Client: My target is a Sphingomonas response regulator receiver domain-containing protein: MADTAAFILLVEDDPDISAITTIALHLDPGFTVTSMRTATDALQHLRLCPRPDLILVDNNLPDMEGVSLVNAIAALLEEPPPIAFITAAHRAADRQRFEAAGAAGVIAKPFDPIGLAAEVRALLSRAGAVHADRSTR

My starting nanobody, numbered sequentially: QVQLVESGGGLVQPGGSLRLSCAASRSLSSFYEVGWYRQAPGKERESVASHFSDGSTIYADSVKGRFTISRDNAKNTVYLQMNSLKPEDTAVYYCTTREGYWGGLSWGQGTQVTVSS

Backbone model:
Amino acid sequence: MADTAAFILLVEDDPDISAITTIALHLDPGFTVTSMRTATDALQHLRLCPRPDLILVDNNLPDMEGVSLVNAIAALLEEPPPIAFITAAHRAADRQRFEAAGAAGVIAKPFDPIGLAAEVRALLSRAGAVHADRSTR
Amino acid sequence: QVQLVESGGGLVQPGGSLRLSCAASRSLSSFYEVGWYRQAPGKERESVASHFSDGSTIYADSVKGRFTISRDNAKNTVYLQMNSLKPEDTAVYYCTTREGYWGGLSWGQGTQVTVSS
């Protein structure tokens, strides 16, 4: 069930993959997707604009590795948003590396375009439950 | 619950150097991030330097090339070497740790650094 507006920052340098991912995410009408092609642009966006509800990151970016971007976001923000990786890397060591970097999830490429939005909504709900606990008044 | 105790602050002339130390009550290897924040009078707290569990470091643009973060795991101590100090570096400096990416920061009580002629 899609019911809550959520702002997703997508960091993906391949314009075809970015377009396909955005279309798949928009199957959930509550999602607003902003995309950046580089880690540098993503960091500048995070400095200037309201915090997104989720960041989706390709680990292979032209200007830095996605894990390095996660660290830069942690250094930038006292309360970083959840980050999930979208990656072709399926080995257990790769998943362990992303988990050690604090990933909220790992989405395999190629992904099911029909199922992606639901998978992301589930990640957001888990992160929202943790965040709502901190926001409860 | 981690306790963080800073030391090494003080009064220094412009162009001078200081080394801040932060003793942690737990192993530094248990933290995703260790770092330093500062707060100048009338300003918001800002990140100065961070050292991550993968060995990487990140610095604020205003201190790059002048400040160096390092750690000694055997002593459970984080250091901030501050060179070429400027009056703009005057602030209370806080040692920080983060257990996981999602966790909030833990803070020390702070140590005053004053750069004045």

How does it sit?

Consultant: All structures and binding effects here are computed, not measured. The binder covers a target helix and the following loop. Its Y32, D54 and S56 hydrogen-bond to target N71, while F52 and I58 lie against the helix around A75. In CDR3, R98 hydrogen-bonds to the target backbone at A74, L77 and E78, Y101 nestles among V70, A74, P80 and I83, and W102 covers P82. Binder Y37, L105 and W107 surround target E78, which forms a salt bridge with framework R45.

Client: Would G103S, in CDR3, likely compromise the binder's hold?

Consultant: Unlikely; the predicted hold tightens greatly. Glycine has no steady target contact, and serine only grazes target R134. That hardly explains the gain, though serine may restrict the loop's flexibility. This becomes the template, the best design so far, on which further edits are made.

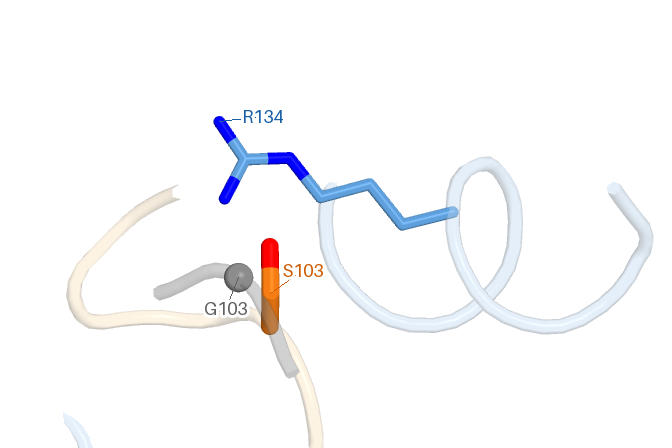
G103S beside target R134, with the old side chain gray, the new one orange and target residues blue. These views use one predicted model apiece and draw its polar contacts as dashes; the text counts only contacts that most of the models share.

Client: Would L105I, also in CDR3, be a gain or a loss?

Consultant: Neither, as modelled. Both isomers rest against target E78, although binder F52 loses contact with target A75. Either branching pattern seems acceptable. The template keeps leucine.

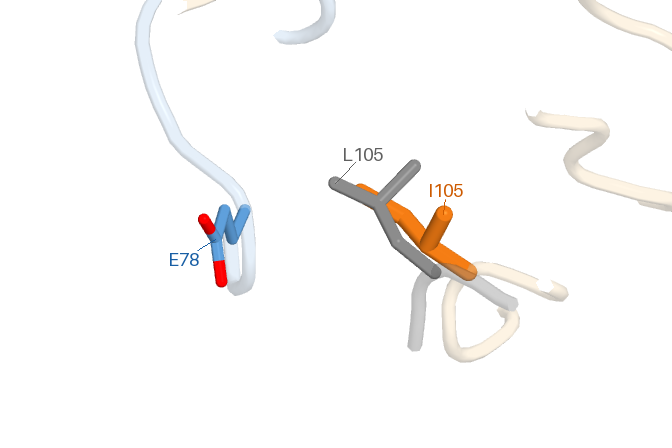
L105I with target E78.

Client: Does F52L, in CDR2, make a better binder?

Consultant: No, a far worse one by prediction, with no reliable pose. Phenylalanine spreads across target N71, A74 and A75. The small alanines probably leave a shallow surface better covered by a flat ring. F52 stays.

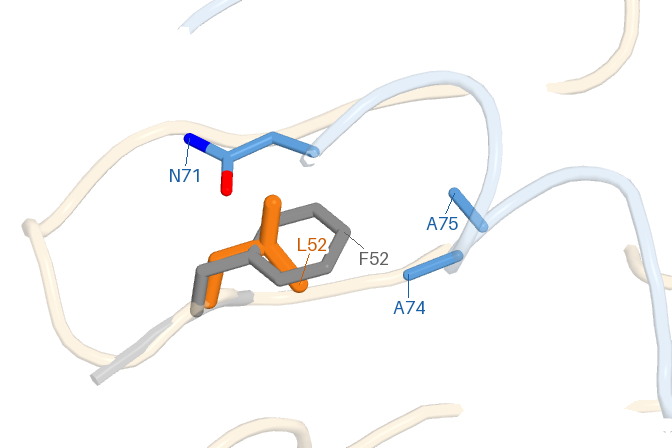
F52L with target N71, A74 and A75.

Client: Is the effect of W102R on affinity positive, negative or null?

Consultant: Strongly negative in the prediction, and the binder's placement becomes uncertain. The template's tryptophan touches target P82, A104, A127 and H131. A charge may be unwelcome on this largely nonpolar patch. We drop the edit.

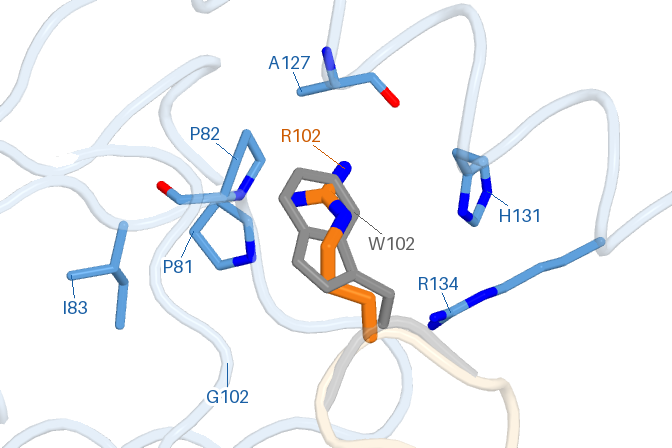
W102R overlaid on the earlier pose, near target P82, A127, H131 and R134.

Client: Would I58K with R98G likely weaken the hold?

Consultant: Yes, severely, in the model, leaving no dependable pose. Lysine brings charge where CDR2's I58 meets target N71, A72 and A75, and glycine removes the arginine that bonds to the target backbone. Either or both could be responsible. Neither is kept.

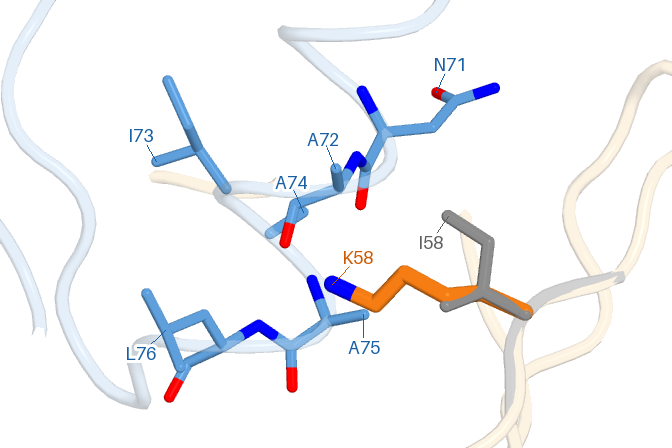
I58K overlaid on the earlier pose, along target N71 to L76.

Client: Is W102V a gain or a loss?

Consultant: A large predicted loss, without a trustworthy pose. Valine is nonpolar, but short and branched near the backbone, so it may fail to reach target P82 or may distort the loop. The template is unchanged.

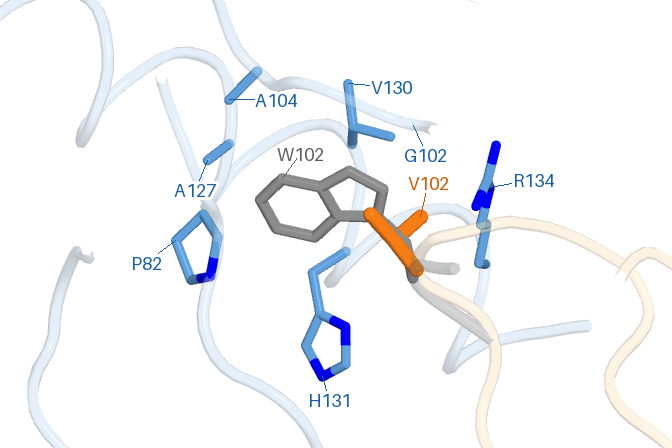
W102V overlaid on the earlier pose, near target P82, A104, A127 and H131.

Client: Does E33Q, in CDR1, improve the binder?

Consultant: Yes, the model says it does. Glutamate merely lies against target A74; glutamine keeps that contact and hydrogen-bonds to its backbone. The amide can donate to a carbonyl, which a charged carboxylate cannot, and that plausibly explains the gain. Q33 joins the template.

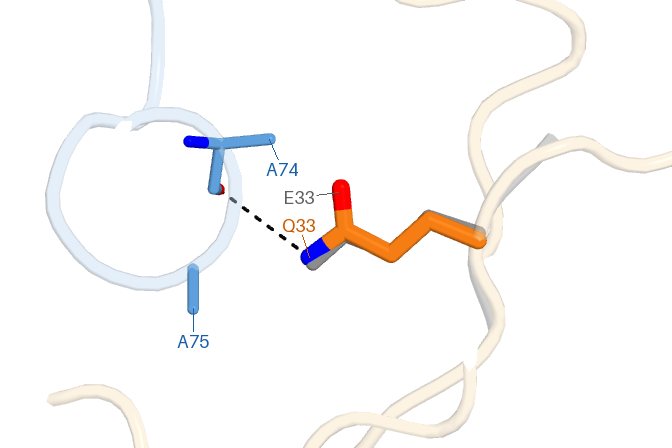
E33Q with target A74 and A75.

Client: Are F52G and L105I together positive, negative or null?

Consultant: Negative for predicted affinity. Glycine gives up the ring's helix contacts, while isoleucine still meets target E78. Binder Q33 trades its A74 bond for the target backbone at N71 and A75, and Y32 gains one at target A101, but S56 lets go of N71 and W102 of A127. Since L105I was neutral earlier, the missing ring is the likelier cause. We discard both.

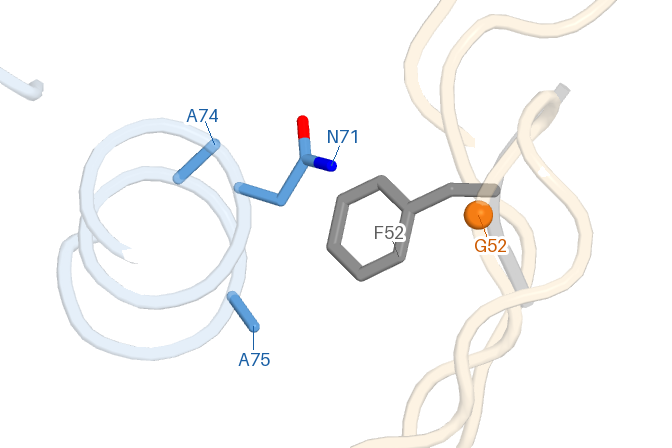
F52G with target N71, A74 and A75.

Client: Would Y101D likely compromise the hold?

Consultant: Yes, the expected loss is large, and no convincing pose emerges. Tyrosine fits against target V70, A74, P80, P81 and I83 and hydrogen-bonds to the P81 backbone. Aspartate would presumably underfill this nonpolar hollow and bury a charge. Y101 remains.

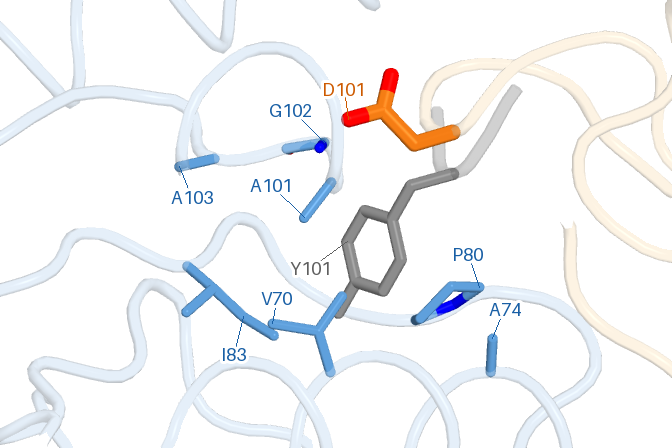
Y101D overlaid on the earlier pose, near target V70, A74, P80 and I83.

Client: Would F52Y be a gain or a loss?

Consultant: A heavy loss, as computed. Tyrosine still lies on target N71 and A74 and adds hydrogen bonds to the backbone of N71 and A75, but no longer packs against A75. The contacts don't fully explain the drop; perhaps accommodating the hydroxyl spoils the ring's fit. We keep phenylalanine.

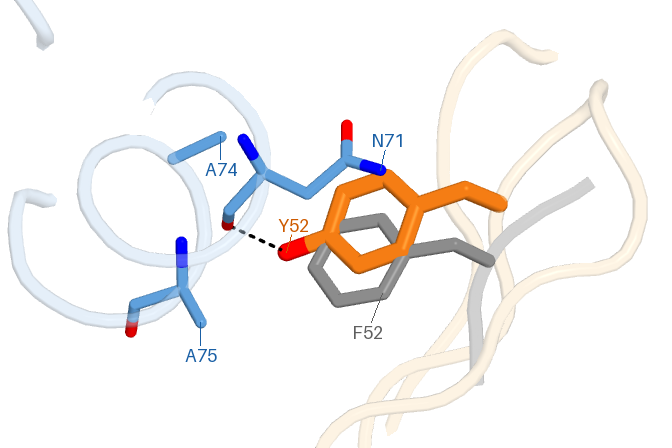
F52Y with target N71, A74 and A75.

Client: Does L105Y make a better binder?

Consultant: No, a much poorer one in the prediction, with its position unresolved. Leucine shares target E78 with binder Y37 and W107. As isoleucine is tolerated, another ring may simply be too bulky here. Leucine stays.

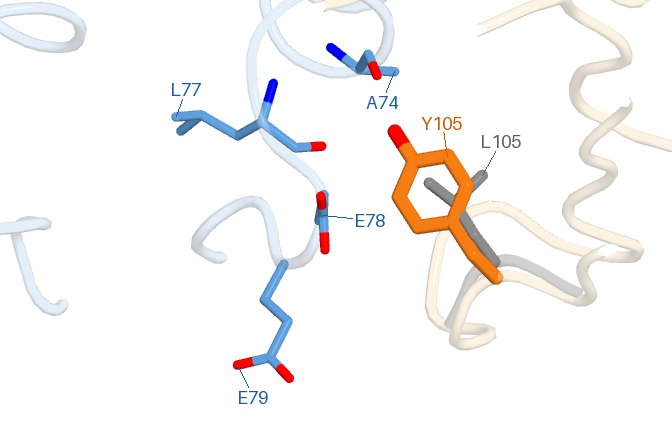
L105Y overlaid on the earlier pose, near target A74, L77, E78 and E79.

Client: Is the effect of I58V positive, negative or null?

Consultant: Essentially null for modelled affinity. The shorter valine retains target A75 but loses N71 and A72, suggesting that those two contacts contribute little. The template keeps isoleucine.

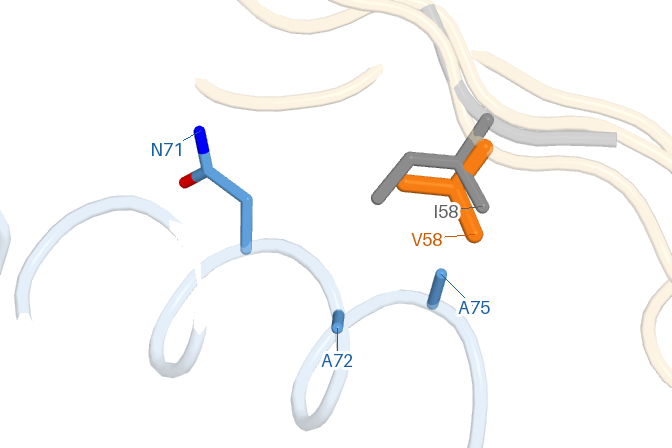
I58V with target N71, A72 and A75.

Client: Would Y32R with W102L likely loosen the hold?

Consultant: Unlikely; it is predicted to tighten. In CDR1, arginine keeps tyrosine's hydrogen bond to target N71, loses the A74 contact and reaches the backbone of target A101. Leucine retains only target P82, giving up tryptophan's packing on A104, A127 and H131 and its hydrogen bonds to target G102 and H131. So the large ring is dispensable in this pairing, though neither edit can be credited alone. Both enter the template.

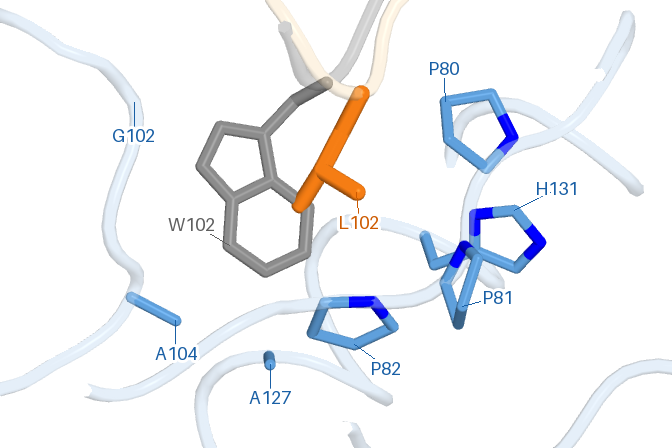
W102L with target P82, G102, A104, A127 and H131.

Client: Is F52L with S103D a gain or a loss?

Consultant: A large computed loss. Leucine touches only target N71, leaving A74 and A75, and binder S56 and I58 both lose N71. Aspartate makes no lasting contact where serine brushed target R134. F52L's earlier result makes it the main suspect. Neither edit carries forward.

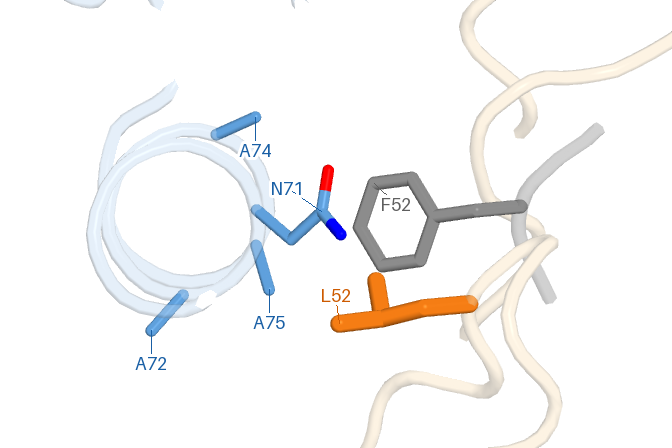
F52L with target N71, A72, A74 and A75.

Client: Do S50M and L102F make a better binder?

Consultant: No, a worse one, by prediction. In CDR2, methionine presses on target A75, which serine only skims. Phenylalanine adds target A104 to leucine's P82 contact, and binder Y101 gains target G102, but F52 loses A74. Methionine might crowd F52, although the edits can't be separated. The template stands.

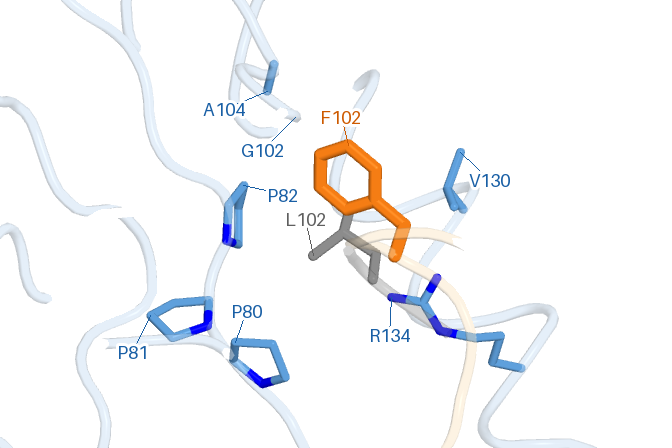
L102F with target P82, G102, A104 and R134.

Client: Is S103D alone positive, negative or null?

Consultant: About null, as predicted. Aspartate turns serine's glancing contact with target R134 into a salt bridge, whose benefit may be offset by shedding water. This further implicates F52L in the earlier pair. Serine stays.

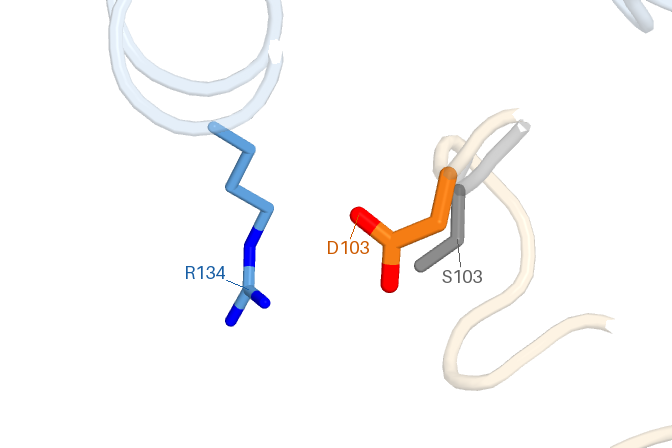
S103D with target R134.

Client: Which design is best overall?

Consultant: The one carrying Y32R, E33Q, W102L and G103S, predicted to bind far better than the start, with a confidently modelled interface: QVQLVESGGGLVQPGGSLRLSCAASRSLSSFRQVGWYRQAPGKERESVASHFSDGSTIYADSVKGRFTISRDNAKNTVYLQMNSLKPEDTAVYYCTTREGYLSGLSWGQGTQVTVSS

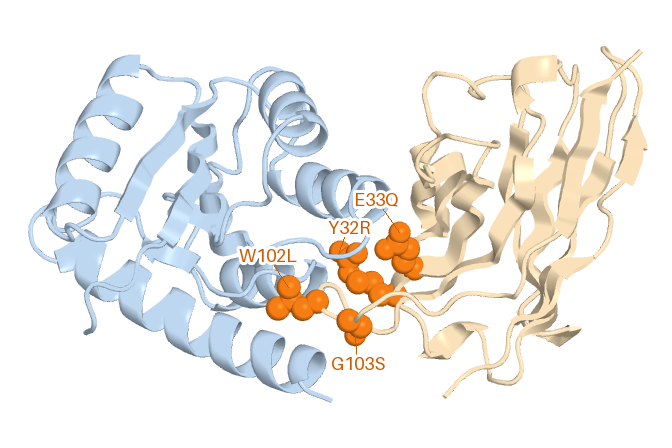
The final complex, target pale blue and binder pale orange, with side chains that differ from the start as orange spheres.

Client: What does this target want from a binder?

Consultant: The predictions favor phenylalanine at binder position 52, over target N71, A74 and A75, and tyrosine at 101, in the hollow by V70, P80 and I83. They favor a neutral hydrogen-bond donor at 33 and serine over glycine at 103, where aspartate adds nothing further. Leucine at 102, on target P82, does well alongside arginine at 32. Modest aliphatic side chains suit 58 and 105.

The best model also retains binder D54 and S56 on target N71, R45 on E78 and R98 on the target backbone, though none is tested alone. The predictions argue against leucine, glycine or tyrosine at 52, aspartate at 101, arginine or valine at 102, tyrosine at 105, and the pairs I58K with R98G and S50M with L102F. Extra contacts alone do not ensure better predicted binding.